# Redesigning a nanobody for a bacterial N-acetyltransferase domain

The target was a bacterial protein containing an N-acetyltransferase domain, and the sequence used may cover just one domain of it.

Target sequence: MLKIRPEALTDIPAIHHVHSLAFGRVNEADLVDALRRVGTLTISLVAVQAQRVVGHIAFSPVTIVSDTAAVEAIGLASMAVLPDYQRQGIGSQLVQAGLATCGKTR

The binder was a nanobody (VHH), numbered here sequentially along its chain rather than by an antibody scheme.

Starting binder: QVQLVESGGGLVQAGGSLRLSCAASGYTDSINGMGWYRQAPGKERELVAGIEFDDGDIYYADSVKGRFTISRDNAKNTVYLQMNSLKPEDTAVYYCAAGVVTLFTRYYWGQGTQVTVSS

Predicted complex (target, then binder):
Amino acid sequence: MLKIRPEALTDIPAIHHVHSLAFGRVNEADLVDALRRVGTLTISLVAVQAQRVVGHIAFSPVTIVSDTAAVEAIGLASMAVLPDYQRQGIGSQLVQAGLATCGKTR
Amino acid sequence: QVQLVESGGGLVQAGGSLRLSCAASGYTDSINGMGWYRQAPGKERELVAGIEFDDGDIYYADSVKGRFTISRDNAKNTVYLQMNSLKPEDTAVYYCAAGVVTLFTRYYWGQGTQVTVSS
Repeated sequence: MLKIRPEALTDIPAIHHVHSLAFGRVNEADLVDALRRVGTLTISLVAVQAQRVVGHIAFSPVTIVSDTAAVEAIGLASMAVLPDYQRQGIGSQLVQAGLATCGKTR
Repeated sequence: QVQLVESGGGLVQAGGSLRLSCAASGYTDSINGMGWYRQAPGKERELVAGIEFDDGDIYYADSVKGRFTISRDNAKNTVYLQMNSLKPEDTAVYYCAAGVVTLFTRYYWGQGTQVTVSS
């Protein structure tokens, strides 16, 4: 049974692993760690199946600047699902949960 | 906000032991886990051990498994790191960390405590 919840401190190495495997490189995993380190990892959710982190989604602050205003918003920083768990709707569930959480910030 | 106070660092000979403690105060109701990072000179901070408050899940870095034990005082937001069989490679500043989740995810850090292991 898939569960989506906020990250816990003990998930941090597993989150790095999920992004590293999904992208085949460490860049996105390192980005998530960097956002956490500087305090801009605004929303961070894990997808857990059988006590294993199989997916993750991260949101961070962005400023949208126009000629008339600067608007503070929350943007998608990274999302990953372990290769063996892809195409099972986990990514869509992470996005839906992340957007629902963003809606609550209003 | 959350304040974290570490104690227990110091100088010890290789093979020795130290016990670190970290007490959280302030708005602690949303803490979902606490743990220890360390930073050796010229390196990035690395997670050494952590404990999740919701289900009690524990993480150890491979380099410390079998030597370090993290524990939590259930009546307090205090965690401990028992460090046994210390090696010179364990020399670092050790930082307590707390994860706070409300609508947002946020981490708080202590000031750090120096651990020096002499050969």

The site on the target ran from P6 through the E7–A8 loop into a helix bearing L9, T10, I12 and P13. It also took in helical R36 and R37, loop residue L41, the T42–S44 strand, and a helix end around T101, K104 and T105. Every structure and binding outcome here was computed, and nothing was measured.

## 1. Y107W

Adding Y107W to the starting binder was predicted to weaken binding. In CDR3, tyrosine had hydrogen-bonded to target E7 and rested against E7, L9, I12 and R36. Tryptophan kept all this and reached A8, but binder N32 lost its hydrogen bond to the E7 backbone. Despite new contacts elsewhere, the larger ring may have fitted less comfortably.

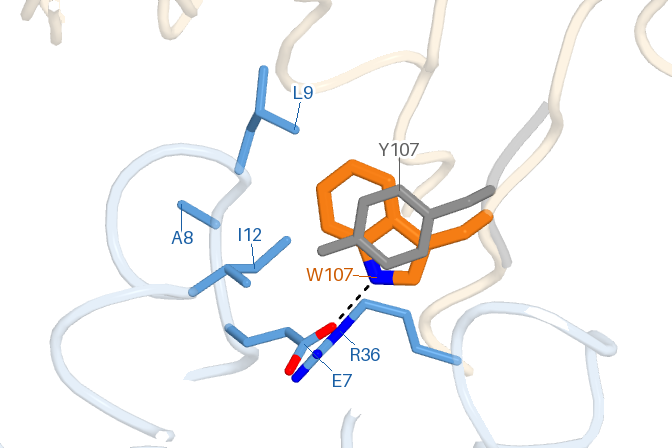
Y107W beside target E7, A8, L9, I12 and R36, with the old side chain gray, the new one orange and the target's residues blue. In every panel, a dashed line is a polar contact in that particular model; the description keeps to bonds found in a majority of the models.

## 2. F104Y

With F104Y present, the binder's predicted hold on the target stayed about the same. Either CDR3 ring lay against target T42 and T105, and the added hydroxyl found no hydrogen-bond partner there. The starting binder remained the current lead.

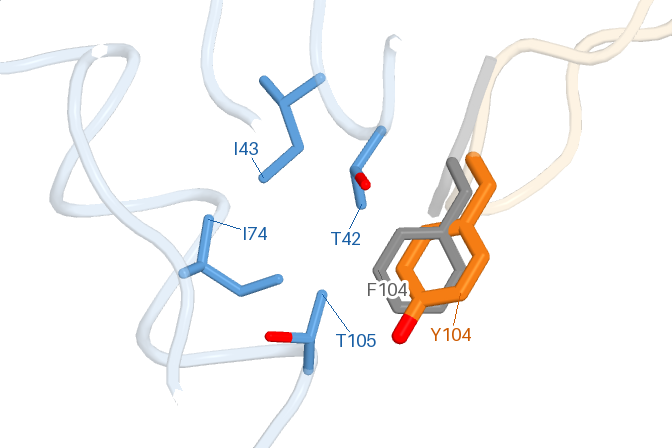
F104Y with target T42, I43, I74 and T105.

## 3. T105V

Against the target, T105V made for a better binder in the predictions. This CDR3 threonine had touched target E7 and formed a backbone-to-backbone hydrogen bond with T42. Valine kept that bond and settled against L41, T42, I43 and S44. Swapping a hydroxyl for a methyl probably suited this partly nonpolar patch.

Binder E52 also gained hydrogen bonds to target T10 and the backbone of L9 and T10, while binder N32, V101 and L103 lost contacts. This design became the current lead.

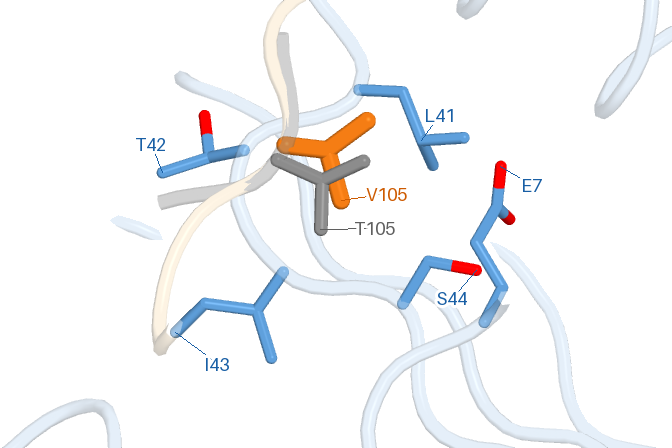
T105V with target E7, L41, T42, I43 and S44.

## 4. Y107W with V105 in place

With Y107W introduced into the current lead, predicted affinity fell sharply. Tryptophan retained tyrosine's hydrogen bond to target E7, but binder V105 stopped nestling against target L41 and T42, and binder L47 left target L9. The bulkier ring may have disturbed the close fit around V105.

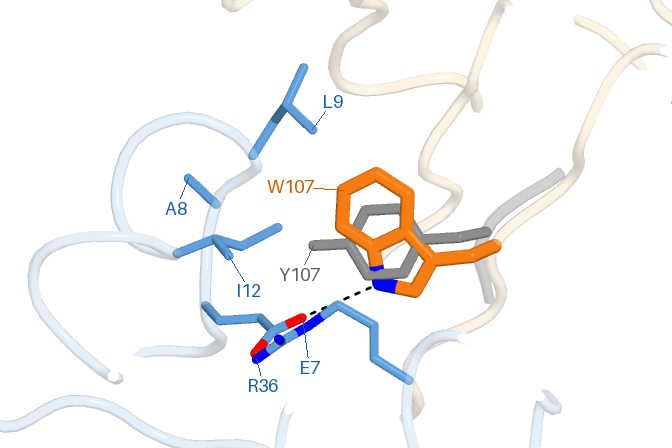
Y107W with target E7, A8, L9, I12 and R36.

## 5. Y59V

Adding Y59V was expected to make binding weaker. The CDR2 tyrosine had covered target T10 and P13, whereas valine reached only T10. Binder Y37 picked up contacts with target L9, but binder L47 and E52 each lost some. Valine seemed too short to replace a ring lying against proline.

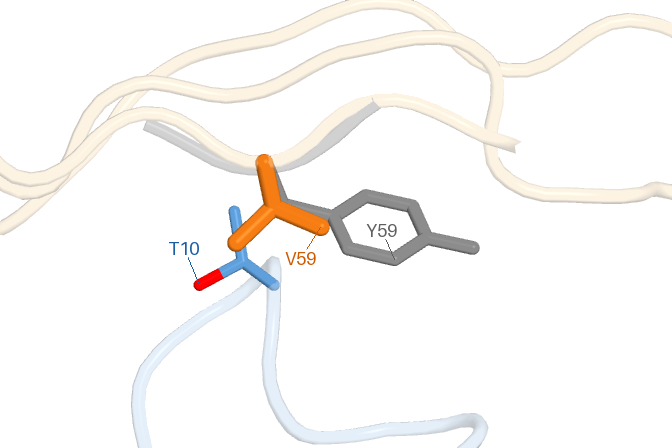
Y59V near target T10, with the old binder laid onto the new pose.

## 6. D57L

Once D57L was present, the modelled hold on the target tightened. Both aspartate and leucine only grazed target T10 from CDR2, although binder L103 regained contact with target K104. Shedding a charge at the interface's edge may have helped, but the contacts offered no clear explanation. D57L joined T105V in the current lead.

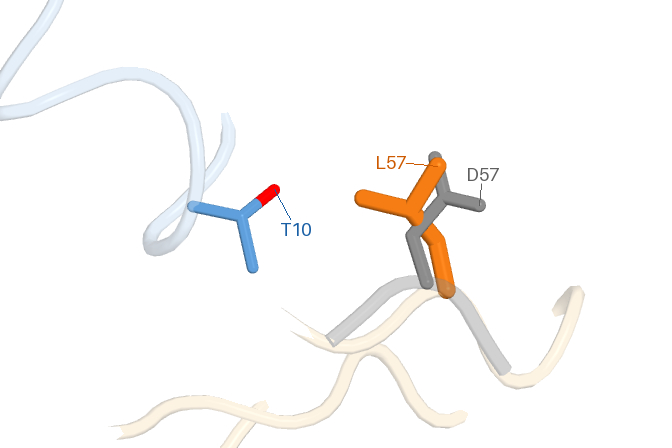
D57L near target T10.

## 7. T102Y

T102Y made for a worse binder by prediction. The CDR3 threonine had brushed target P6, and tyrosine found no lasting contact with the target. So small a change in contacts left the decline unexplained.

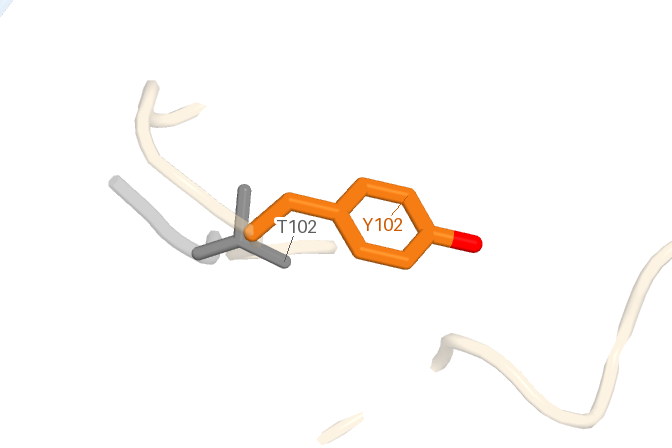
T102Y, with no target residue near enough to be drawn.

## 8. Y59W

With Y59W introduced, computed affinity held roughly steady. Tryptophan covered target T10 and P13 just as tyrosine had, suggesting that either flat aromatic face could serve. The current lead kept tyrosine.

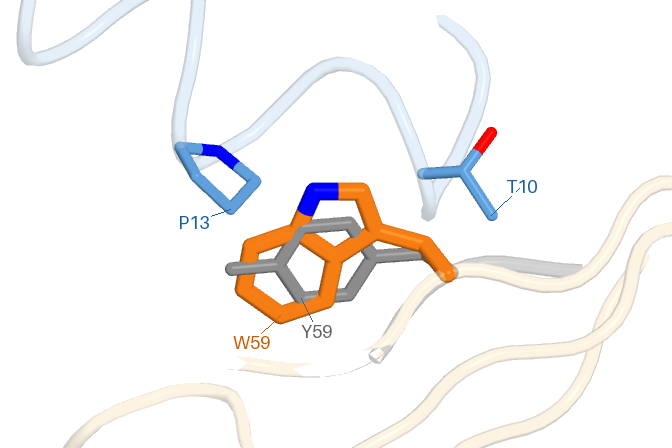
Y59W with target T10 and P13.

## 9. L103Y

Adding L103Y made little difference to predicted binding. In CDR3, leucine had leaned on target K104, while tyrosine hydrogen-bonded to that lysine and leaned on target T101 instead. The exchange appeared about even and was not kept.

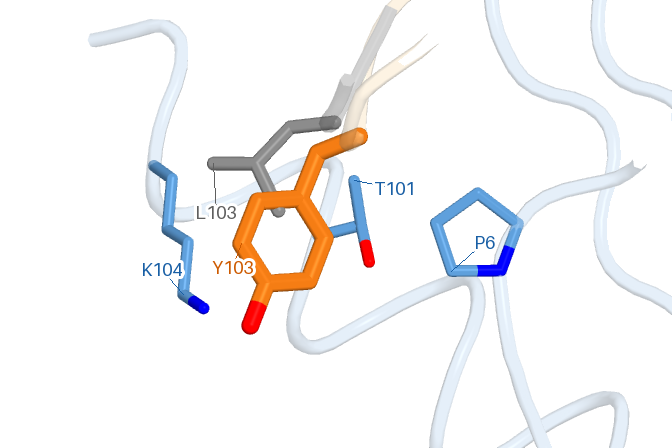
L103Y with target P6, T101 and K104.

## 10. L103E

Provided L103E was present, the binder was predicted to grip more tightly. Glutamate preserved leucine's contact with target K104 and added a salt bridge to it, while binder F104 gained contact with target T101. An opposite charge probably suited the lysine better than either leucine or tyrosine had. The current lead now carried T105V, D57L and L103E.

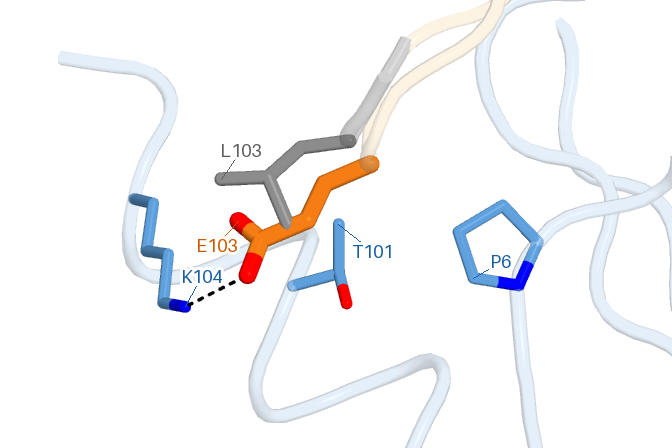
L103E with target P6, T101 and K104.

## 11. Y59W with E103 in place

Y59W made for an essentially unchanged binder in the predictions. Tryptophan again matched tyrosine's contacts with target T10 and P13, with no evident return on its extra size. Tyrosine stayed.

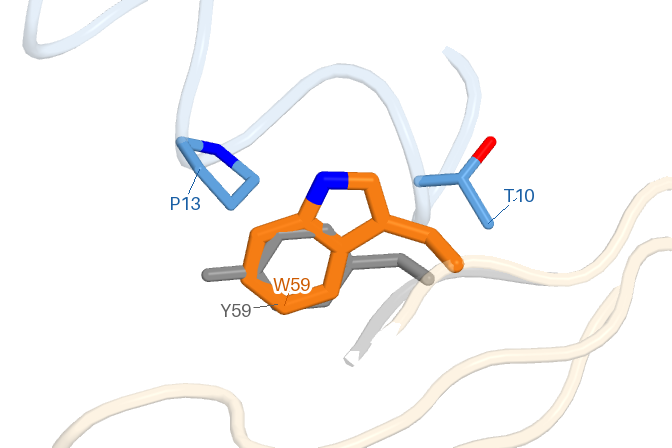
Y59W alongside target T10 and P13.

## 12. I51F

With I51F introduced, modelled affinity fell. Isoleucine and phenylalanine alike barely reached target T10, so the contacts did not account for the drop. The ring may have sat poorly within the nanobody's own CDR2.

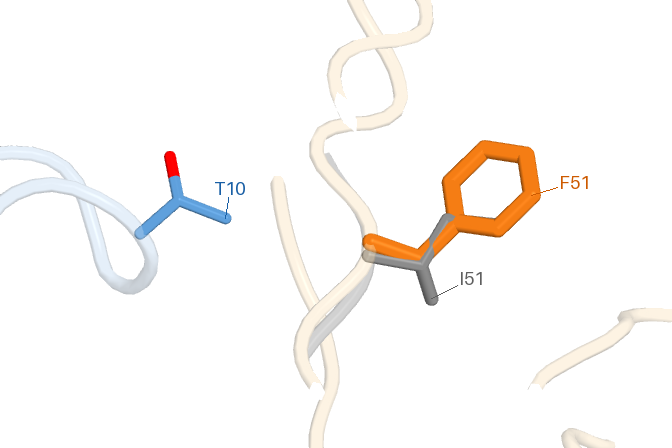
I51F near target T10.

## 13. A97L

Adding A97L left predicted binding about where it was. At the base of CDR3, alanine had only skimmed target L9, and leucine pressed against it. The added hydrophobic contact brought no clear benefit, and alanine stayed.

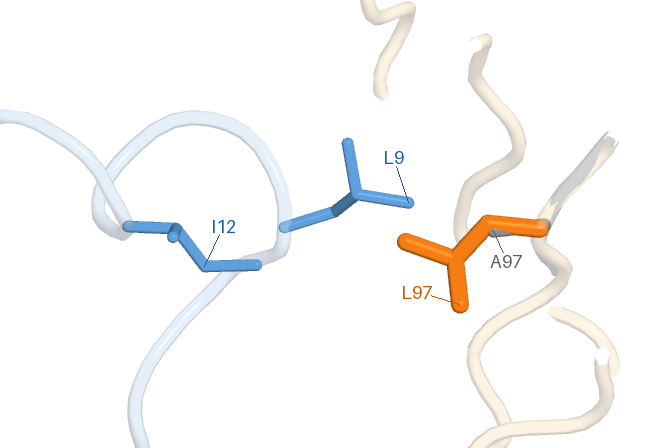
A97L with target L9 and I12.

## 14. G35V

With G35V present, the binder's computed hold loosened greatly. The CDR1 glycine had scarcely met target L9. Valine made firm contact, but binder L47 lost L9, and binder V105 lost target L41 and T42. Glycine probably left room that the target needed to seat closely.

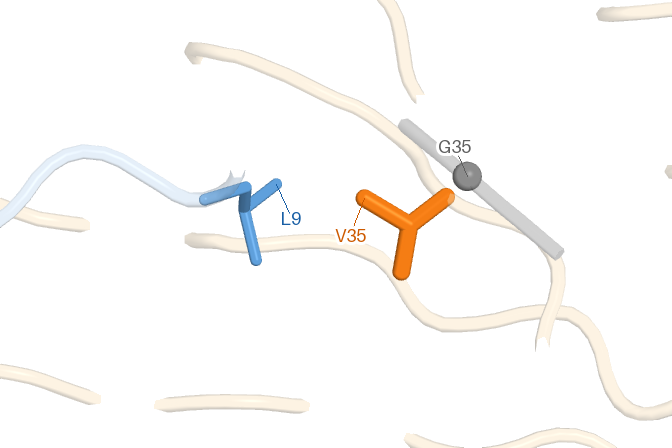
G35V beside target L9.

## 15. Y59L

Against the target, Y59L made for a worse predicted binder. Leucine still touched target T10 and P13, and binder E44 gained a salt bridge with target R37. However, binder L47 lost target L9, as it had with Y59V. Taken together, the variants suggested that an aromatic ring at position 59 supported this patch better than an aliphatic chain.

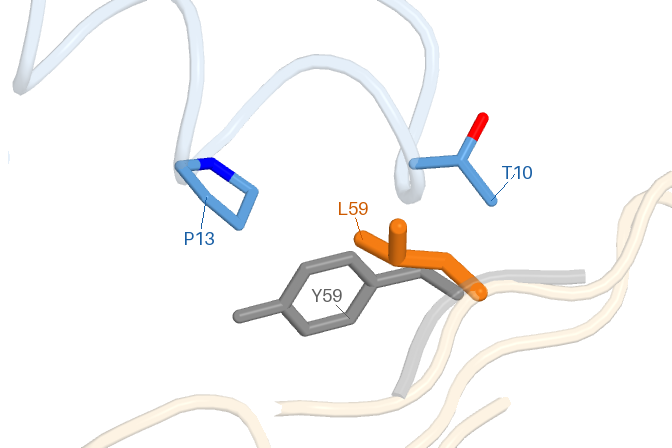
Y59L with target T10 and P13.

## 16. V105N

With V105N introduced, predicted affinity dropped steeply. Asparagine kept the backbone bond with target T42 and added a hydrogen bond to the L41 backbone. But it gave up valine's snug fit along L41–S44 and touched E7, as threonine had, while binder E103 lost its salt bridge to target K104. Both polar residues thus trailed valine, pointing to a nonpolar preference here.

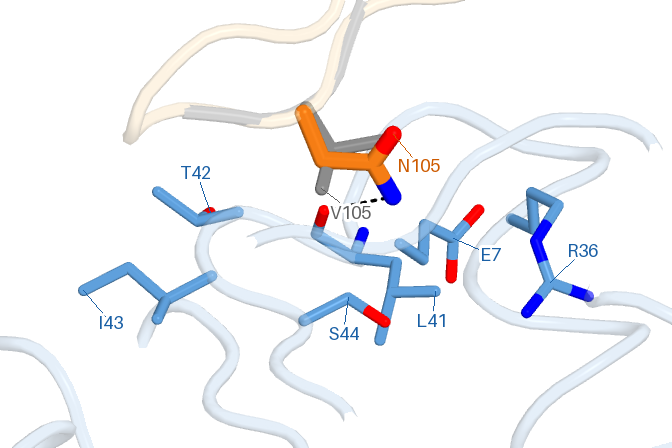
V105N with target E7, R36, L41, T42, I43 and S44.

## What this target wants from a binder

The best design overall was design 10, carrying D57L, L103E and T105V. It was predicted to bind far better than the starting nanobody, with a confidently modelled interface.

Final binder: QVQLVESGGGLVQAGGSLRLSCAASGYTDSINGMGWYRQAPGKERELVAGIEFDDGLIYYADSVKGRFTISRDNAKNTVYLQMNSLKPEDTAVYYCAAGVVTEFVRYYWGQGTQVTVSS

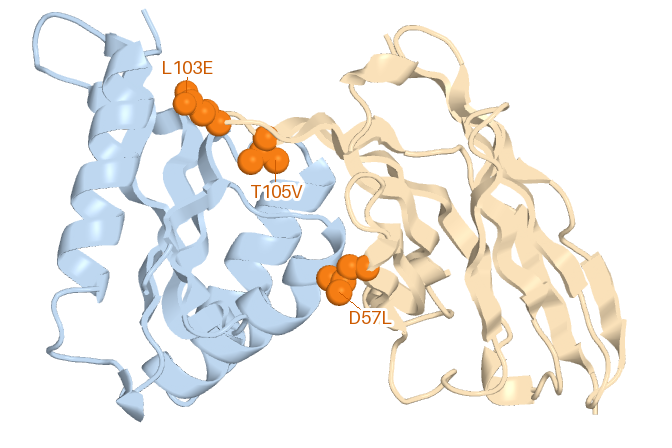
The final complex, with the target pale blue, the binder pale orange and side chains that differ from the start as orange spheres.

In CDR3, the predictions favored a compact nonpolar valine at binder position 105, lying along target L41–S44 with its backbone bonded to T42. They favored glutamate at 103 to pair with target K104, and tyrosine at 107 to bond with target E7 and cover L9, I12 and R36. Phenylalanine at 104 met target I43, T101 and T105, and tyrosine had done about as well in the starting binder.

Outside CDR3, they favored an aromatic ring at binder position 59 over target T10 and P13, and leucine over aspartate at 57. Binder E52 supplied hydrogen bonds to target L9 and T10, and framework L47 rested on L9 and P13, though neither binder residue was edited.

The predictions disfavored polar side chains at binder position 105, aliphatic ones at 59, and the larger residues tried at 35, 51, 102 and 107. A new contact alone was no guarantee of improvement, and the steepest predicted losses all came with a looser fit between binder position 105 and target L41 and T42.